Designing a minibinder against a MerR family regulator

The target is a MerR family transcriptional regulator from Brevibacterium casei, possibly just one domain of it, and the binder has 78 residues. All structures and outcomes here are computed by prediction, not measured.

Target sequence: MATTMTTAEAARAAGCSVQQVRRLETLGAIPAAERLPNGHRRFTETHVRALIAYRRLASAIGPVAALDTFISRSERSPADTAAVLGGFAAGLDAERTRALAVREMLVGLDAETDDGAESMTMSQLTHALGVPASTLRFWEDEGLVSPDRVARGATRARIYRPAAIREARITAELRAAGYRIPAVREFIDALRVHGEVDQARAALESRIEALTGRLLDLFRAAATIVEGG

Starting design: MSEAERRAYAEIARILFRIGRRGERLTLEQYARIRAIARRAGLTMIEVGSHLWNKYPEDDIFFKGFPQFYALLRKFDR

The predicted pose of the binder on its target:
């Protein structure tokens, strides 16, 4: 490491702003810069590698978790550092695995615009789905189906509008196929956000791609961190 | 991002910027207030810190308060 750099040169080489380089040095996430007699900071290629690794880790796990990882390195054994990074990788992989499972649930599903504008009572919907009322109430409690309440005399009755009927049909199909409640909920939430299966599928593909990118960034950062970067 | 989360981030940002503008040190009472706001919106303090860091990457007033906020986060909310 014979070559030294100004703050601006290090920022350019690392793909960070000058402010980010200064903030990371101030917080202790990268080694302290040497100071010239005139007070100017000098950085090395070791600093640039650390900045790149921080940027990649922050992309994968967020800037604050990345700060903690870098600052705590001096307080941890290499084995403990590896365990922390492994934990982040396991979390991202679990998210990615769930997203892939949800993508498989979408194969062959057809969430058409509901031509019938008619709502159903609980009795009508349970008969249509072939499930007990207790099952439908459980799905409601788990956030999978969202009926409205309407006045019927002195009481309030459930009414399942077309969107809720669709949620219930999809839930029934996925549950019958053996998918667990958390995965079904993730799909239903995506459907609510996007309104259509095709749009939910596209968002899911983007999410899978993003999770893959975050995993790759994590491993690239981890390689630098492990090598003493 | 939910409306509740957006309101919480805005409220927390106002607290941190006020501290930064005044040149004050973030107190444990102020940190606890920030944590209460975050918890009502279902946010962790790591999520709060990360969001604000990303939102104000060039803001020196924000960064005057952030090191103290982060030190307390490391102590109480890792």
């Amino acid at each position: 490491m014979a070559t030294t750099m100004t703050t601006a040169e290090a920022a350019r080489a690392a793909g960070c702003s000058v402010q980010q380089v200064r903030r990371l040095e101030t917080l202790g996430a990268i080694p302290a810069a040497e100071r010239l007699p005139n007070g100017h900071r000098r950085f090395t290629e070791t600093h640039v590698r650390a900045l790149i690794a921080y940027r990649r880790l922050a992309s994968a796990i967020g800037p604050v978790a990345a700060l903690d990882t870098f600052i705590s390195r001096s307080e941890r054994s290499p084995a403990d550092t590896a365990a922390v990074l492994g934990g982040f990788a396991a979390g991202l992989d679990a998210e990615r695995t769930r997203a892939l499972a949800v993508r498989e649930m979408l194969v062959g599903l057809d969430a058409e615009t509901d031509d019938g504008a008619e709502s159903m009572t609980m009795s009508q919907l349970t008969h249509a789905l072939g499930v007990p009322a207790s099952t439908l109430r459980f799905w409601e409690d788990e956030g999978l189906v969202s009926p409205d309440r309407v006045a019927r005399g002195a009481t309030r009755a459930r009414i399942y509008r077309p969107a809720a009927i669709r949620e219930a049909r999809i839930t029934a199909e996925l549950r019958a196929a053996g998918y667990r409640i958390p995965a079904v909920r993730e799909f239903i939430d995506a459907l609510r956000v996007h309104g259509e299966v095709d749009q939910a599928r596209a968002a899911l593909e983007s999410r899978i791609e993003a999770l893959t990118g975050r995993l790759l960034d994590l491993f690239r950062a981890a390689a630098t961190i492990v090598e003493g970067g | 991002m939910s409306e509740a989360e957006r309101r919480a981030y805005a409220e927390i940002a106002r607290i941190l910027f006020r501290i930064g503008r005044r040149g004050e040190r973030l107190t444990l009472e102020q940190y606890a207030r920030i944590r209460a706001i975050a918890r009502r919106a279902g946010l962790t303090m790591i999520e709060v810190g990360s969001h604000l860091w990303n939102k104000y990457p060039e803001d020196d007033i924000f960064f005057k308060g952030f090191p103290q906020f982060y030190a307390l986060l490391r102590k109480f909310d890792r």

The binder meets a largely helical surface with its third and fourth helices and the loop between them. Its W53 lies against target Q20, R23, L24, L27, P63 and L67, while the backbone around the loop hydrogen-bonds to target Q20 and R23. Along the fourth helix, binder F63, F66, P67, Y70 and L73 cover mostly nonpolar residues, and near the chain's end R74 and R78 pair with target D68.

Every mutation is in the binder. Each variant is made from and compared with the baseline, the best design so far, which is initially the starting design.

Problem: What is the predicted binding consequence of Y to D at position 56?

Solution: Decline, and a large one. Y56, in the third helix, hydrogen-bonds to target R23 through its backbone, whereas D56 hardly reaches that arginine. Binder E58 also loses target S17 and Q19. The tyrosine may help hold the adjoining loop in shape.

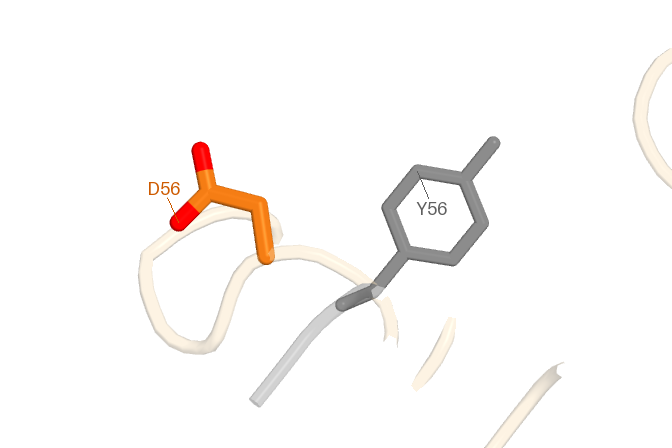
Y to D at position 56, with the old side chain gray and the new one orange; target residues, blue in close-ups, are too distant to be drawn here. The close-ups each come from a single predicted structure, whose polar contacts are dashed; some don't hold up in repeat predictions, and the text doesn't count them.

Problem: Is R to L at position 74 likely to be harmful to binding?

Solution: Yes, likely very harmful. From the fourth helix, R74 forms salt bridges with target D68 and E75 and a hydrogen bond with S72. Leucine rests against target L67 and D68, but that packing apparently cannot replace charge pairing on this acidic patch.

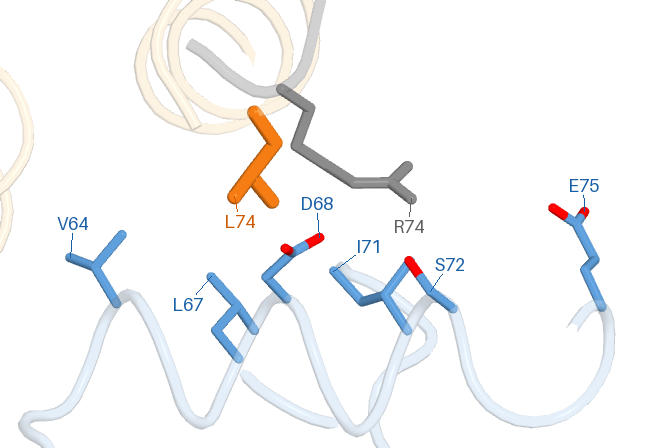
R to L at position 74, with target V64, L67, D68, I71, S72 and E75.

Problem: Is the interaction with the target likely to be reinforced by D to W at position 59?

Solution: No, likely badly undermined. The backbone of loop residue D59 hydrogen-bonds to target R23, while tryptophan keeps no consistent contact. The binder shifts, losing hydrogen bonds from its S50 and Y56 as well. A bulky side chain may distort the loop.

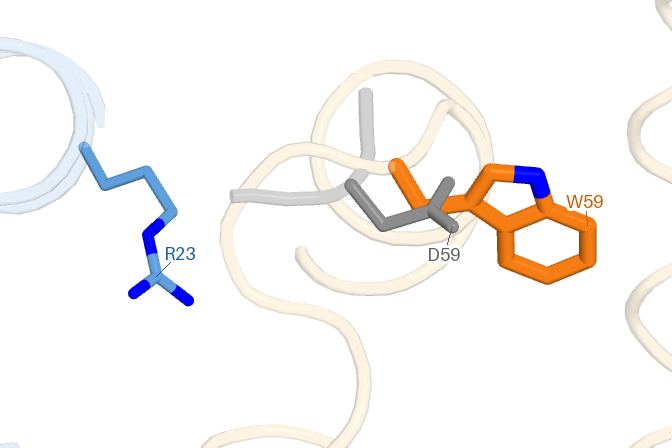
D to W at position 59, with target R23.

Problem: Would dropping R to F at position 74 from the panel mean missing a better binder?

Solution: No, drop it; predicted binding declines steeply. Phenylalanine lies against target V64, L67 and D68 but, like leucine, gives up the polar bonds to D68, S72 and E75. Together these variants suggest that this position needs arginine's charge and hydrogen bonding more than nonpolar bulk.

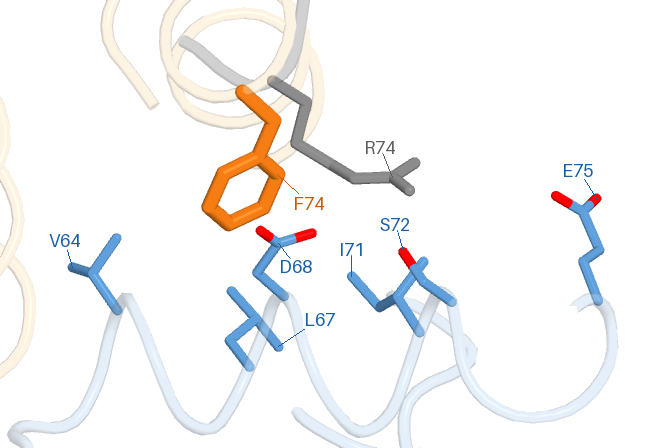
R to F at position 74, with target V64, L67, D68, I71, S72 and E75.

Problem: Does D to Y at position 60 damage the interface?

Solution: Yes, binding likely suffers greatly. D60, at the start of the fourth helix, only grazes target Q19 and R23, yet with tyrosine the binder cannot be placed reliably. Such light contacts explain little, though a negative charge near R23 may be useful.

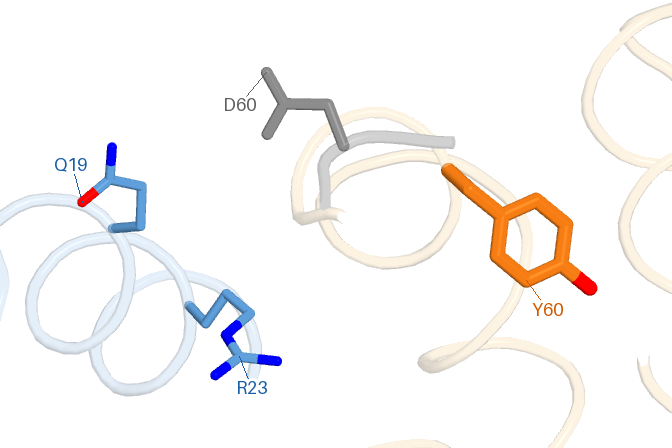
D to Y at position 60, with target Q19 and R23.

Problem: What verdict describes the predicted effect on binding of G to W at position 49?

Solution: Decline, by a wide margin. G49, in the third helix, just brushes target V64, and the tryptophan variant has no dependable docking position. Glycine lets helices approach closely, and there is probably too little room for a large ring.

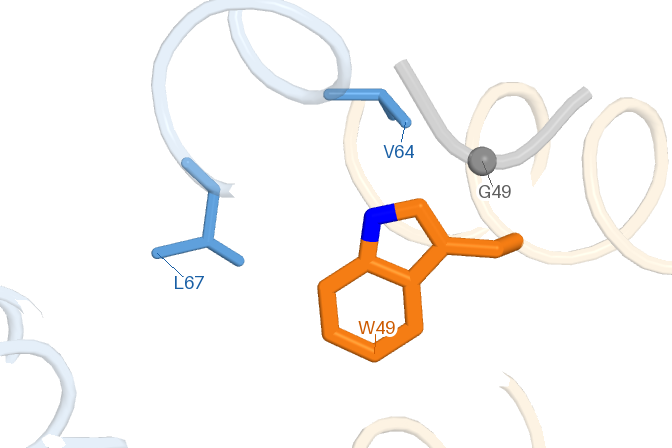
G to W at position 49, with target V64 and L67.

Problem: Is D to I at position 59 likely to harm binding?

Solution: Yes, likely severely. Where D59 offers a backbone hydrogen bond to target R23, isoleucine leaves the whole arrangement uncertain. Since tryptophan also fares poorly, the loop may depend on a small polar side chain here, even though its direct contact uses the backbone.

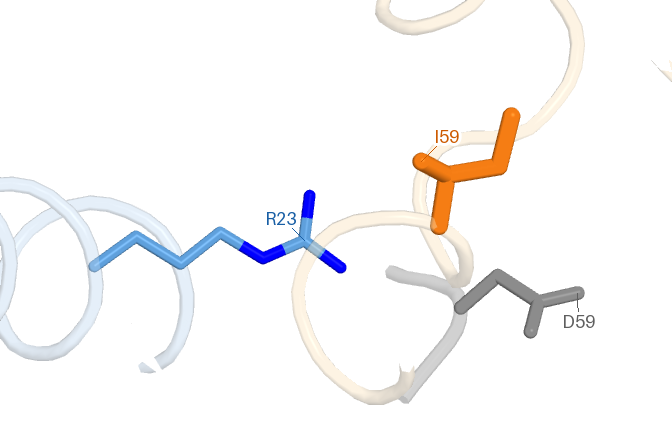
D to I at position 59, overlaid on the baseline's pose, with target R23.

Problem: Is F to A at position 66 likely to reinforce the interaction?

Solution: No, it likely weakens it greatly. F66, in the fourth helix, presses against target L67, and with alanine no trustworthy complex emerges. Removing the ring plausibly leaves a hollow in the nonpolar interface, and may also loosen the binder's own core.

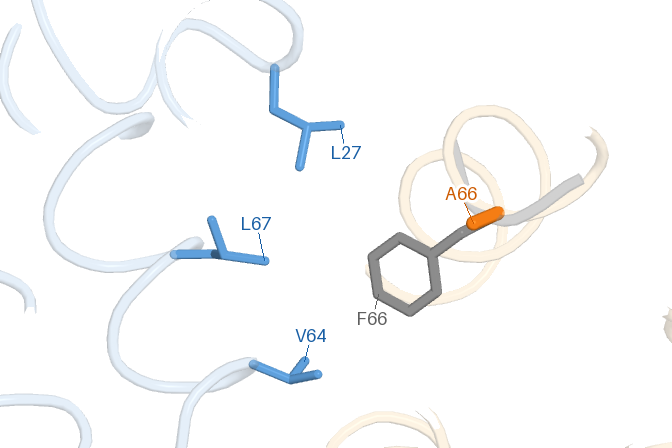
F to A at position 66, overlaid on the baseline's pose, with target L27, V64 and L67.

Problem: Would dropping P to L at position 57 from the panel mean missing a better binder?

Solution: Yes, keep it; it is predicted to bind better. Loop residue P57 makes backbone hydrogen bonds to target Q20 and R23. Leucine keeps the bond to R23 and lays its side chain against both residues. Binder Y56 and D59 lose their backbone bonds to R23, but binder D60 gains a salt bridge with it. The added packing and charge pairing probably outweigh the losses. This variant becomes the baseline.

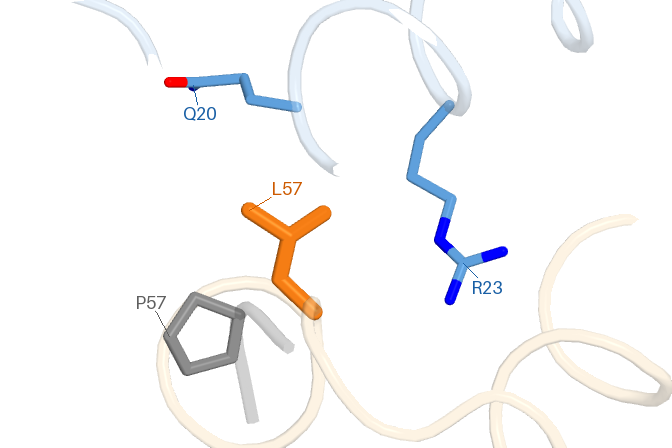
P to L at position 57, with target Q20 and R23.

Problem: With L57 in place, does D to Y at position 60 damage the interface?

Solution: Yes, binding likely suffers badly. D60 now has a salt bridge with target R23, which the uncharged tyrosine scarcely touches, and binder F63 loses target L27. The result on both backgrounds suggests that an acid suits this spot.

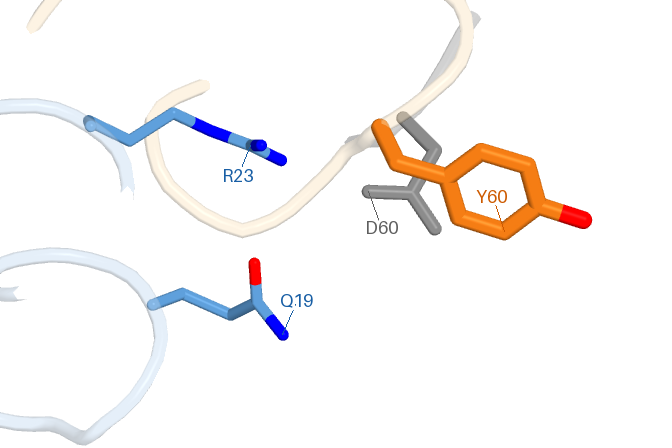
D to Y at position 60 in the L57 design, with target Q19 and R23.

Problem: What is the predicted binding consequence of F to N at position 63?

Solution: Decline, a sharp one. F63, in the fourth helix, spans target R23 and L27. Asparagine hydrogen-bonds to R23 but leaves L27, while binder L57 loses its packing on R23 and binder D60 its salt bridge. The ring may help position that arginine for its other partners.

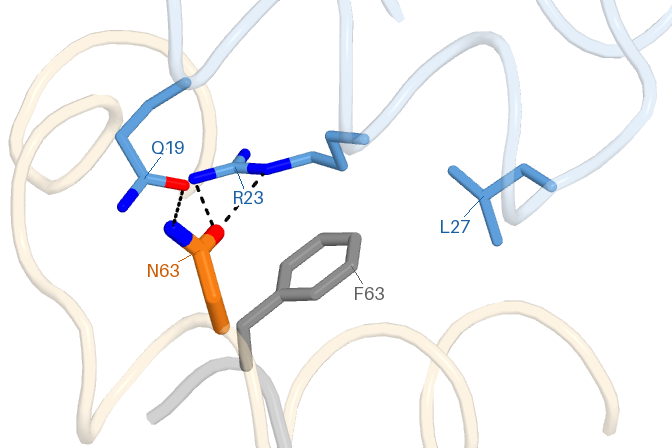
F to N at position 63, with target Q19, R23 and L27.

Problem: Is G to A at position 49 likely to be harmful to binding?

Solution: No, likely neutral. The added methyl group turns a glancing touch on target V64 into packing, but binder L73 loses V64 and binder F63 loses target L27. These changes may cancel. There seems to be room for alanine, unlike tryptophan, but the baseline keeps glycine.

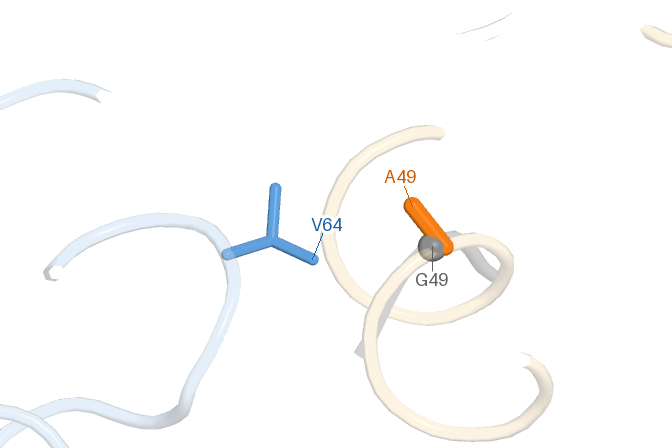
G to A at position 49, with target V64.

Problem: Is the interaction likely to be reinforced by F to L at position 63?

Solution: No, likely greatly undermined. With leucine replacing the ring that covers target R23 and L27, the binder's placement becomes uncertain. Being nonpolar is apparently not enough here; leucine's shorter, branched shape may fit poorly.

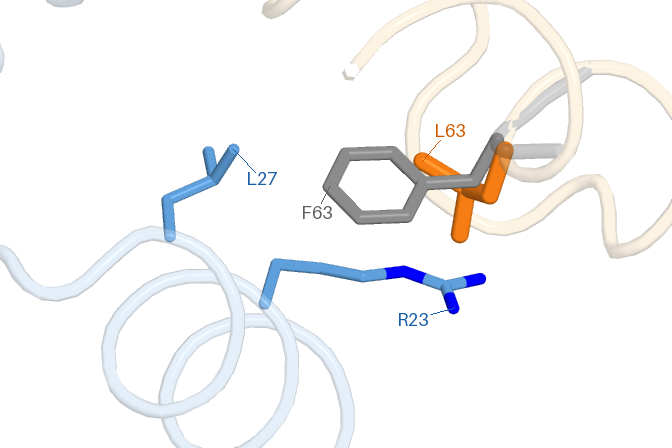
F to L at position 63, overlaid on the baseline's pose, with target R23 and L27.

Problem: Would dropping F to Q at position 63 from the panel mean missing a better binder?

Solution: No, drop it; predicted binding falls a long way. Glutamine still lies along target R23 but gives up L27. Binder W53 also loses target L24, and binder L57 its packing on R23. A polar amide seems ill suited to this partly nonpolar surface.

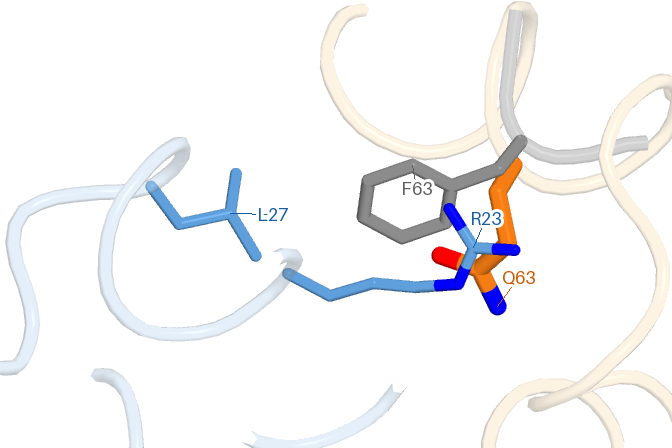
F to Q at position 63, with target R23 and L27.

Problem: Does L to E at position 57 damage the interface?

Solution: Yes, binding likely suffers. Glutamate keeps the backbone bond to target R23 and hydrogen-bonds to Q20, but lacks leucine's packing on them and forms no salt bridge. Binder E58 also loses target S17 and Q19. Covering these long side chains appears more valuable than adding a polar bond.

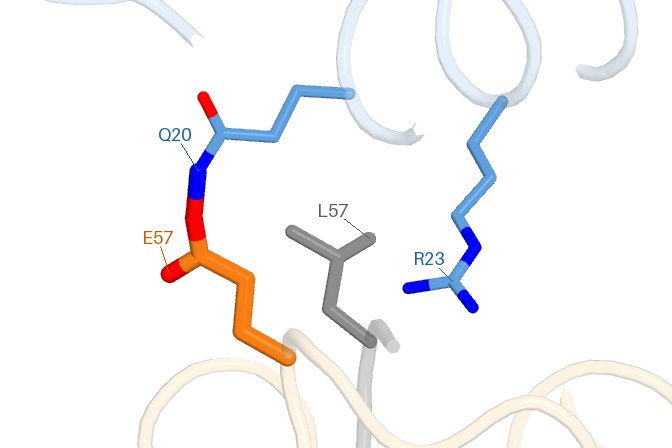
L to E at position 57, with target Q20 and R23.

Problem: What verdict describes the predicted effect on binding of Y to L at position 70?

Solution: Improvement. Y70, in the fourth helix, lies against target V64, L67 and I71 and hydrogen-bonds to the backbone of D68. Leucine trades these for target L27, while binder R74 and R78 gain packing against D68. The smaller side chain may let the helix end settle closer, though the contacts alone do not establish this. The mutation joins L57 in the baseline.

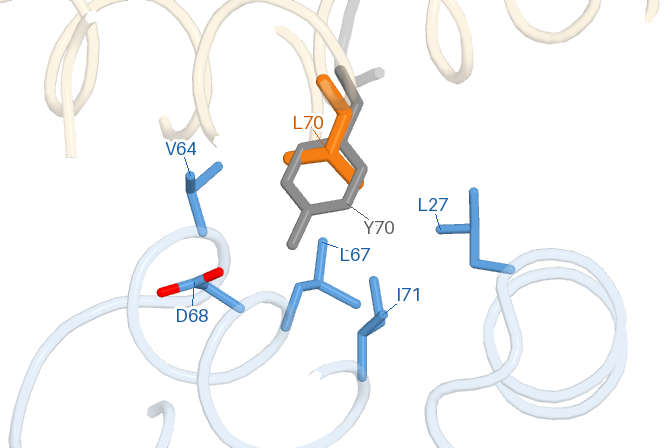
Y to L at position 70, with target L27, V64, L67, D68 and I71.

Problem: Is F to M at position 63 likely to be harmful to binding?

Solution: No, likely neutral. Methionine stays against target R23 but loses L27, and binder W53 loses target L24. Glutamine has those losses too, so they cannot by themselves explain its decline. A long, flexible, nonpolar chain may stand in for the ring, although L70, now touching target L27, could also make this baseline more forgiving. F63 stays.

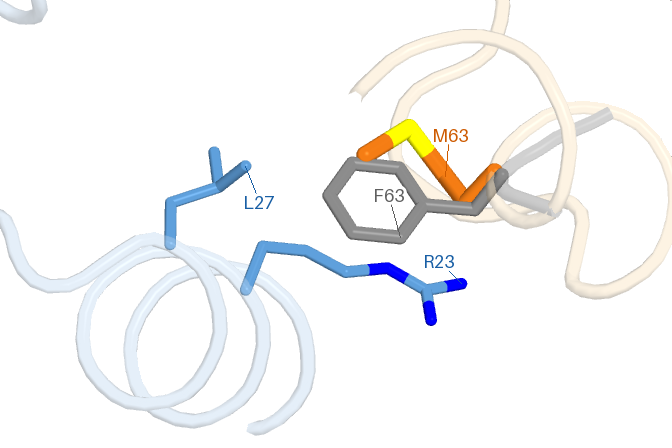
F to M at position 63, with target R23 and L27.

The best design overall carries P to L at position 57 and Y to L at position 70. It is predicted to bind better than the start, with a confidently modelled interface.

Final design: MSEAERRAYAEIARILFRIGRRGERLTLEQYARIRAIARRAGLTMIEVGSHLWNKYLEDDIFFKGFPQFLALLRKFDR

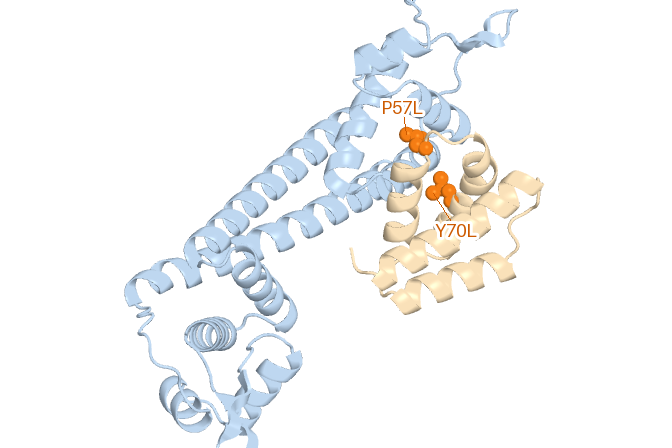
The final complex, with the target pale blue, the binder pale orange and the side chains that differ from the start as orange spheres.

The predictions favor a binder that covers the target's nonpolar patch and pairs with the charges on either side. Binder W53, never varied, sits centrally against target R23, L24, L27, P63 and L67. Around target R23, the preferred binder residues are leucine at 57 for packing, aspartate at 60 for a salt bridge, and phenylalanine at 63, with methionine tolerated in the final background. Leucine at 70 joins binder P67 against target L27. On the other side, arginine is favored at 74, engaging target D68 and S72 alongside binder R78.

The predictions also favor keeping binder Y56, D59 and F66, and a small residue at 49. They argue against large nonpolar side chains at 49, 59 and 74, tyrosine at 60, acids at 56 and 57, alanine at 66, and amides or leucine at 63.